Substitutions in a minibinder for a dynein light chain

The target is the dynein 11 kDa light chain of the flagellar outer arm, from Chlamydomonas reinhardtii.

Target sequence: MADEKEQQGEQGYQLQSQHFYKIITSYMPESFEQDAVQIALIAVDKYRQLKDIAFYIKHEYDKKYPGSGKATEGVYHCIVGKSFASAVSHETRQFIHMKVDTYHVILWKSKDTPFTPGGE

Starting minibinder sequence: ESIKELAERIAREAEEKGFDVILLDSEDNPDEMFVVVSRGYKTYLITIEEINGKFEIYAELQNQ

The predicted pose of the binder on its target:
């Protein structure tokens, strides 16, 4: 077992099954990208419903990357589907589209809103 | 207007209103496209379907 780390904290989840993944498009730093892949693998291993997978990924990613806390700062969003084929983002902000097994996972950070506090 | 042209127009209108926008094709149905829009803490999935030569468009708030 060569995954032991110096940091104290939550140990990595051990996958119960083998999963395939492929990164289709990424506009994220490499470390953010690797975290997204790992969290998505865990989500697909733990859950079968699209909404549960998406919820897990979003909330685990928020825990890892909580941002500044300002109401004007964008937040992460995740959507998961089986019928998505290709994704085109109109923005170049943090964005990843990956396929994990048969699921398409899209995770992105919404843009900052200088006039509108969070919410709608 | 094709389904792709309609989806692109919807995406442009949403972007003008301040939404972040993602365009999605359907893997299984060529008569279906999606536009994902987000702002603040909310994400909406807009589904566009072409049925009998007419477009049906509906949006659903996603759980976050």
């Amino acid at each position: 077992m060569a995954d032991e780390k110096e940091q104290q904290g939550e140990q990595g989840y051990q996958l119960q099954s083998q999963h395939f993944y492929k990164i289709i498009t990424s506009y994220m730093p490499e470390s953010f990208e690797q975290d997204a892949v790992q969290i998505a693998l865990i989500a697909v291993d733990k859950y079968r419903q699209l909404k549960d997978i998406a919820f897990y990924i979003k909330h685990e990613y928020d825990k890892k990357y909580p941002g500044s806390g300002k109401a004007t700062e964008g937040v992460y969003h995740c959507i998961v589907g089986k019928s998505f084929a290709s994704a085109v983002s109109h923005e170049t902000r943090q964005f990843i589209h990956m396929k994990v097994d048969t699921y398409h996972v899209i995770l992105w950070k919404s843009k900052d809103t200088p006039f509108t506090p969070g919410g709608e | 207007e094709s389904i792709k042209e309609l989806a692109e127009r919807i995406a442009r209108e949403a972007e003008e209103k301040g939404f972040d926008v993602i365009l999605l094709d359907s893997e299984d149905n060529p008569d279906e496209m999606f536009v994902v829009v987000s702002r603040g803490y909310k994400t909406y999935l807009i589904t566009i379907e072409e049925i009998n030569g007419k477009f049906e468009i509906y949006a659903e708030l996603q759980n976050q």

Every structure and binding outcome we discuss is computed; none is measured.

1. We begin with S38T, R39I, G40Y and Y41K, in the binder's second strand and the following loop. S38 contacts target H77 and hydrogen-bonds to W108, while R39, G40 and Y41 meet target E120, H77 and V75, respectively. Against the template, meaning our best design so far, the variant ties on predicted affinity. T38 keeps target H77 and Y40 grazes it, but I39 and K41 find no lasting partner. Gains elsewhere, such as binder V36 reaching target I79, may compensate. We keep the starting design.

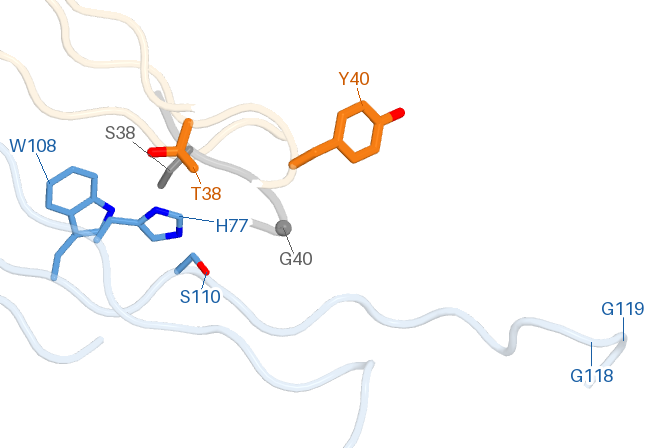
S38T and G40Y near target H77, W108 and S110, with old side chains gray, new ones orange and target residues blue. In every panel, a dashed line is a polar contact in that particular model; the text follows the consensus of the predictions, so the two can differ.

2. Next comes L23V, in the first strand, where L23 pairs backbone to backbone with target V88. Given this substitution, the variant is expected to fall short of the template in binding. V23 keeps the pairing, and although binder Y41 loses target V75, other contacts appear, so there is no clear explanation. The template stays.

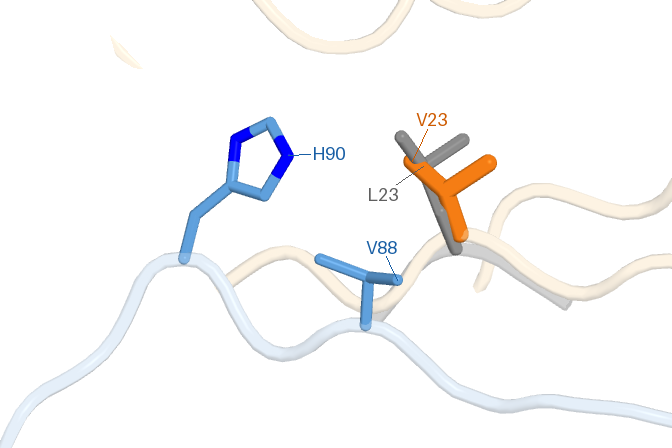
L23V beside target V88 and H90.

3. Now we combine E15L in the helix, S38T, G40Y, and T43V in the third strand. E15 hydrogen-bonds to target H90 but lies near the like-charged E91; S38, G40 and T43 gather around target H77 and W108. Carrying these substitutions, the design is predicted to be a stronger binder than the template. L15 rests against target E91, T38 against H77, Y40 against P114, and V43 against H77 and W108. Less charge repulsion and more nonpolar contact plausibly help, though this round cannot apportion credit. All four enter the template.

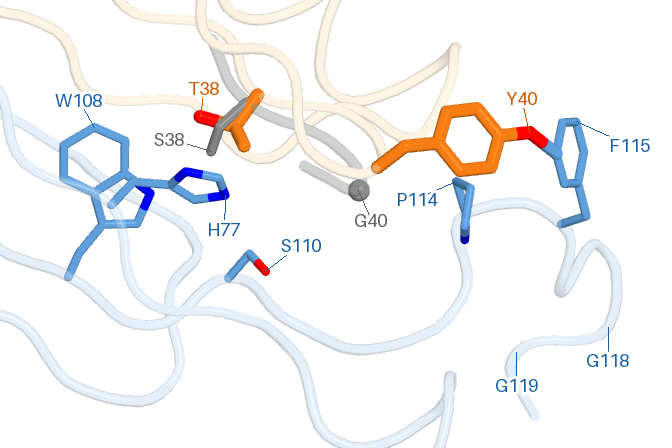
G40Y and S38T with target H77, W108 and P114.

4. We turn to K4R in the helix, F34Y in the second strand, Y40G and V43M. K4 has no lasting target contact; F34 touches target S83 and F84, Y40 touches P114, and V43 touches H77 and W108. Relative to the template, modelled binding persists about unchanged. Y34 keeps target F84, M43 keeps its partners, and the G40 backbone bonds to target H77. The binder also shifts, pairing L23 with target A87 instead of V88, perhaps an equivalent arrangement. Nothing is carried forward.

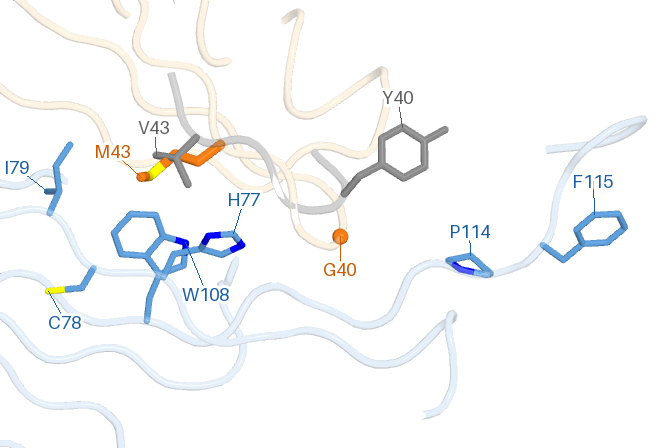
Y40G and V43M with target H77, I79, W108 and P114.

5. Consider L15K, F19W in the loop after the helix, V21T in the first strand, and T38I. L15 contacts target E91 and T38 contacts H77, while F19 skims target K111 and V21 skims S89 and H90. The set is worth a look, because it impairs predicted binding. I38 adds target W108 and D112, but K15 and T21 make only glancing contact, and W19 nothing lasting. Binder I22 loses target F95, and binder D20 nears the like-charged target D112; either could be costly. We keep the template.

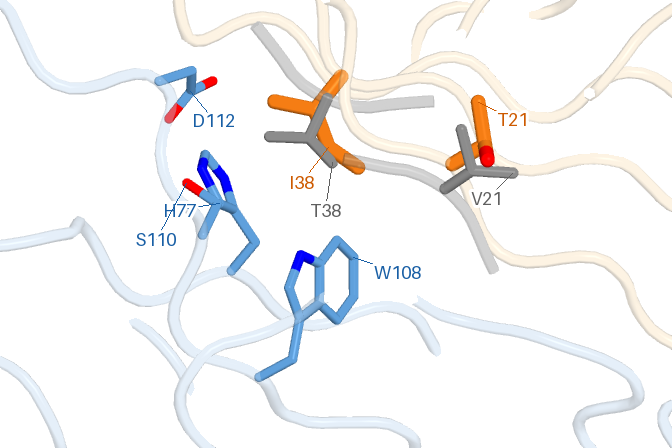
T38I and V21T, with target H77, W108, S110 and D112 drawn.

6. L23V returns alone, on a template where L23 still pairs with target V88. Here the variant's computed binding is on par with the template's. The pairing survives, as suits a bond made by the backbone, and binder V21 settles against target H90. Comparison with round 2 suggests that this substitution's effect depends on its surroundings. L23 stays.

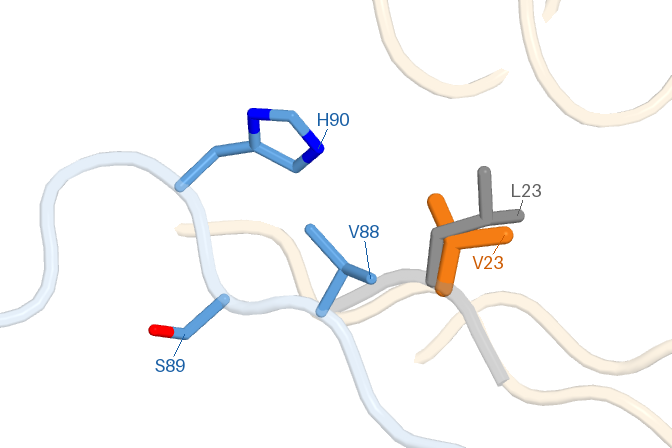
L23V alongside target V88, S89 and H90.

7. Now L23V joins L24A and S26D in the first strand, and K42L in the third. L23 pairs with target V88, and L24 nestles among target F84, A87 and I106; S26 brushes target S83 and A85, and K42 has no regular partner. Against the template, the variant loses heavily on predicted affinity. It cannot be placed reliably on the target, so we have no new contacts to read. Shrinking L24 may empty a hydrophobic pocket, though the other substitutions could contribute. We discard the set.

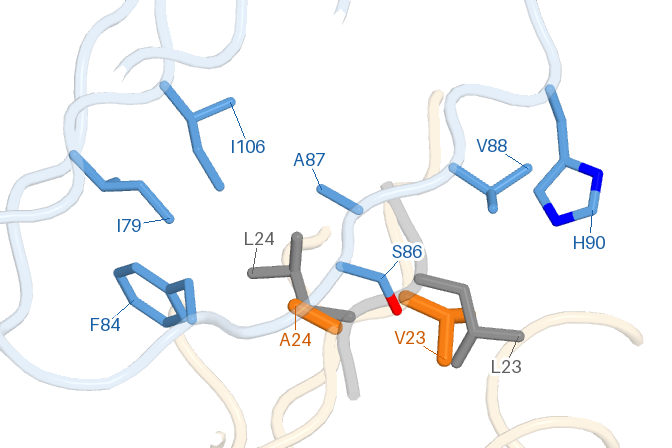
L24A and L23V with target F84, A87, V88 and I106.

8. Y41K changes a loop residue that only brushes target H77. Given Y41K, the variant is expected to surpass the template in binding. K41 itself just grazes target V75 and H77, but the backbone of binder Y40 gains a hydrogen bond to target S110. The benefit may be indirect, with a flexible, water-friendly lysine letting the loop settle. Y41K joins the template.

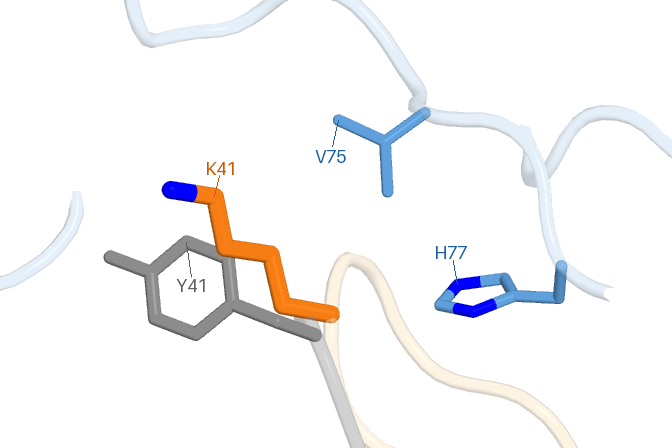
Y41K near target V75 and H77.

9. We try L23V, the loop substitution D31N, F34Y and Y40G. L23 pairs with target V88, D31 has no stable contact, and F34 meets target F84. Y40 hydrogen-bonds to target A71, H77 and S110 and leans on T113. Carrying these substitutions, the design is predicted to be a weaker binder than the template. The first three positions behave as before, but G40 retains only the bond to target H77, and binder T38 loses its bond to target W108. A less anchored loop is a plausible cause. The template stands.

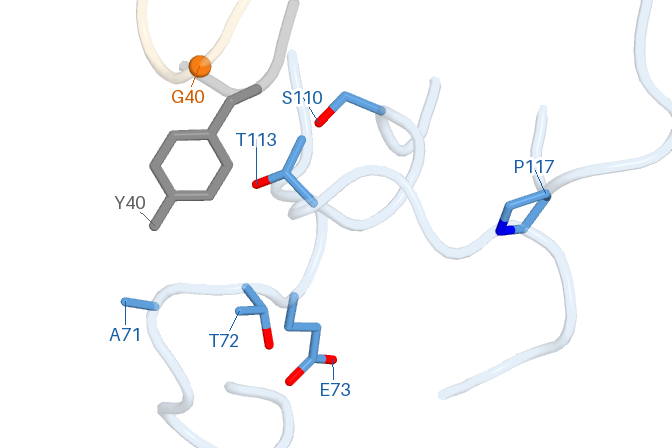
Y40G with target A71, S110 and T113.

10. Next are L15R, F19Y, L23V and, in the second strand, V36I. In the template, these positions meet target H90, K111 (faintly), V88 and W108, respectively. Relative to the template, modelled binding deteriorates. That happens although R15 forms a salt bridge with target E91, V23 adds a backbone bond to S89, and I36 reaches I79; Y19 stays peripheral. Binder G18, V21 and D25 lose hydrogen bonds to target K111, H90 and S86, which may outweigh those gains. We adopt none of them.

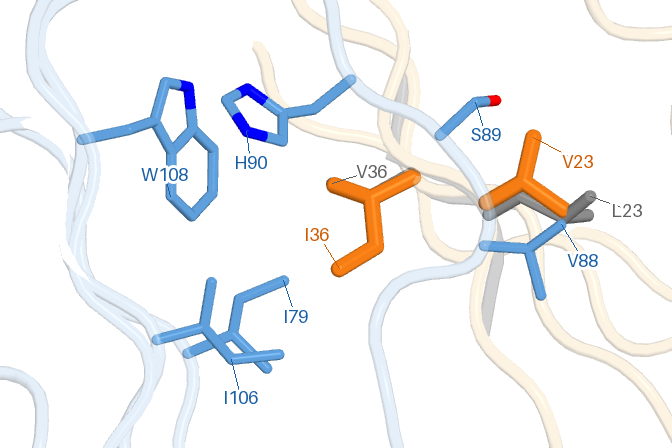
L23V and V36I with target I79, V88, S89 and W108.

11. Take F19Y, its loop neighbor D20Q, L23V and K41Y. D20 contacts target K111 and forms a salt bridge with R93, but sits near the acidic E91. L23 pairs with target V88, while F19 and K41 touch the target only lightly. This combination deserves a look, because it hardly moves predicted binding. Q20 bonds to the target backbone at E91, K109 and K111, Y41 reaches target A71, V75 and T113, and the other two change little. These gains may simply offset the lost salt bridge. The template is unchanged.

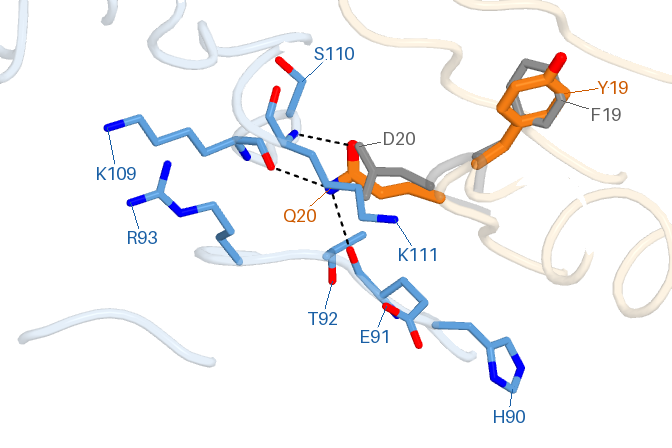
D20Q and F19Y with target E91, R93, K109 and K111.

12. Now come I22W and L24S in the first strand, with Y40H and K41V. I22 lies against target F95 and W108, and L24 against F84, A87 and I106; Y40 ties its loop to the target, while K41 skims target V75 and H77. This variant's computed binding is far weaker than the template's, and no trustworthy arrangement emerges. Tryptophan may crowd one hydrophobic site while serine underfills the other, but we cannot separate the four effects. All are dropped.

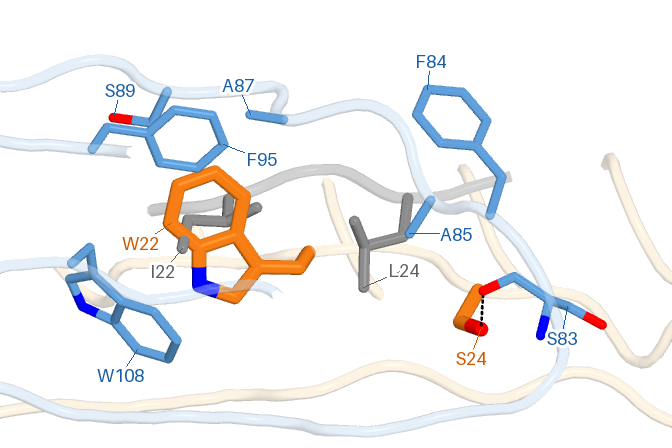
I22W and L24S with target F84, A87, F95 and W108.

13. L15E alone restores the original helix residue, replacing a leucine that rests on target H90. Against the template, the variant loses on predicted affinity. E15 touches target H90 and even hydrogen-bonds to it, yet binder Y40 loses its backbone bonds to target H77 and S110. An acid may be costly near target E91, or costly to pull out of water. This isolates one substitution from round 3 and supports leucine, which we keep.

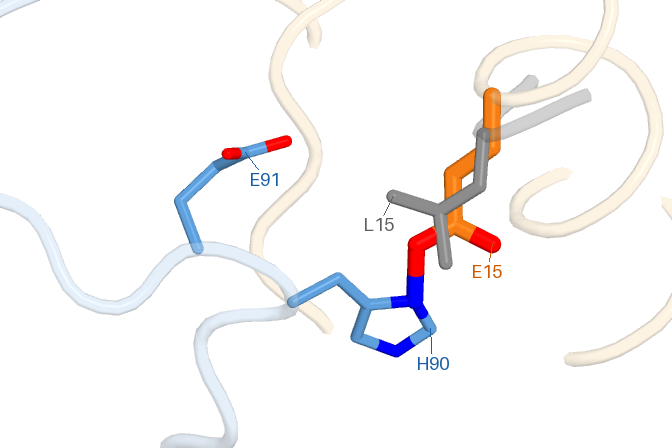
L15E beside target H90 and E91.

14. We combine I3V in the helix with L23V, V36I and R39I. I3 and R39 have no lasting target contact, L23 pairs with target V88, and V36 touches target W108. Given these substitutions, the variant is expected to surpass the template in binding. Of the four, only I36 gains a partner, target I79, which binder Q62 now also reaches. Fuller hydrophobic packing is a reasonable guess, but V36I and L23V also appear in the unfavorable round 10, so neither earns individual credit. The variant becomes the template.

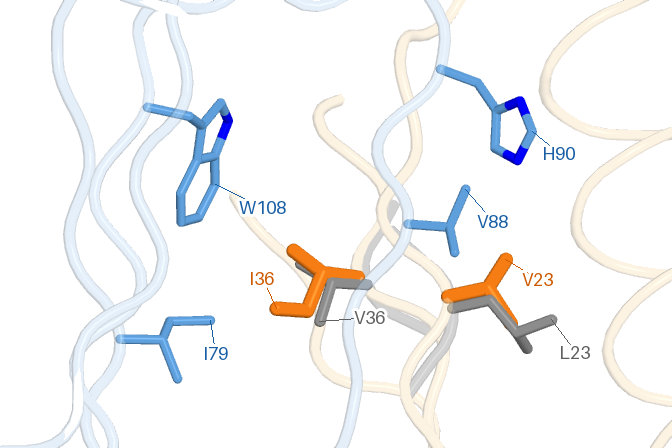
L23V and V36I with target I79, V88, H90 and W108.

15. Here we have L24A, D31N, Y40G and K41Y. L24 sits among target F84, A87 and I106, D31 has no regular partner, and Y40 and K41 touch target T113 and V75, respectively. Carrying these substitutions, the design is predicted to be a weaker binder than the template. A24 no longer reaches target I106, and G40 gives up T113; N31 stays free and Y41 keeps target V75. Lost packing from the two shortened residues is the likely cost. We retain the template.

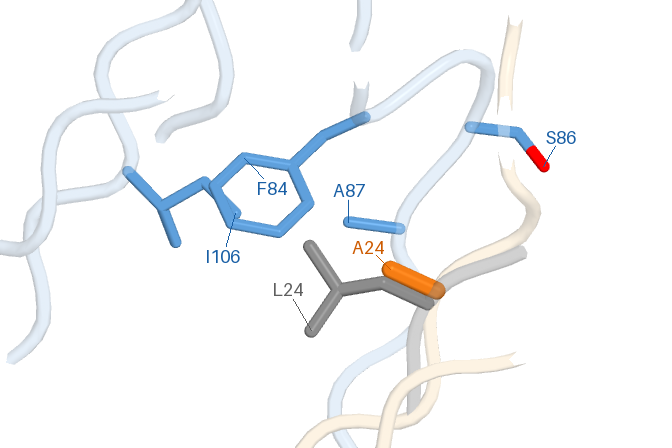
L24A with target F84, S86, A87 and I106.

16. Consider L24Y, S26V, E27Y and K41Q. L24 occupies its hydrophobic site, S26 skims target S83 and A85, and K41 touches target V75. E27, just beyond the first strand, contacts target S83 and A85, hydrogen-bonds to H104 and forms a salt bridge with K99. Relative to the template, modelled binding deteriorates sharply, and the binder's placement is too uncertain to interpret. Tyrosine may be too bulky at position 24, and at 27 it cannot supply the negative charge. The set is rejected.

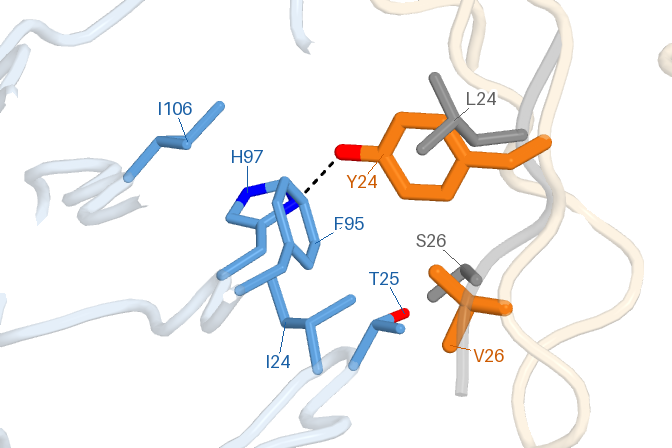
L24Y and S26V, with the old binder laid onto the new pose, near target I24, T25, F95, H97 and I106.

The best design overall comes from round 14 and carries I3V, E15L, L23V, V36I, S38T, R39I, G40Y, Y41K and T43V. It is predicted to bind far better than the starting design, with moderate confidence in the modelled interface.

Final sequence: ESVKELAERIAREALEKGFDVIVLDSEDNPDEMFVIVTIYKKVYLITIEEINGKFEIYAELQNQ

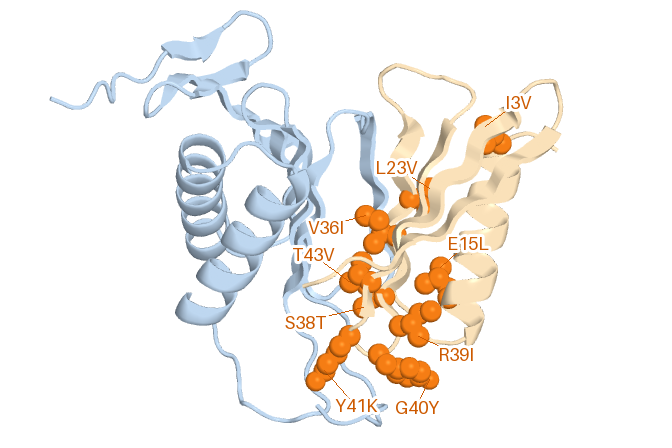
The whole final complex, with the target pale blue, the binder pale orange and side chains that differ from the start as orange spheres.

So what does this target want? The predictions favor a binder strand that pairs with its backbone from S83 to H90, through binder V21, V23, D25 and E27. Along that strand they favor medium-sized aliphatic side chains, with I22 against target F95 and W108, and L24 among target F84, A87 and I106. Binder F34, I36 and V43 extend the nonpolar cover over target F84, I79 and W108, while the small polar T38 hydrogen-bonds to W108, though none of these is tested alone.

At the edges, single substitutions favor leucine over glutamate at binder position 15, and lysine over tyrosine at 41. The favored design also keeps a tyrosine at 40, against target T113, and an acid at 27, facing target K99 and H104.

The predictions argue against charged residues at binder position 15 and against shrinking or enlarging L24, although every change at 24 comes with other substitutions. With the same caution, they disfavor bulky aromatics at 22 and 27, and new side-chain contacts that come at the expense of the existing backbone hydrogen bonds.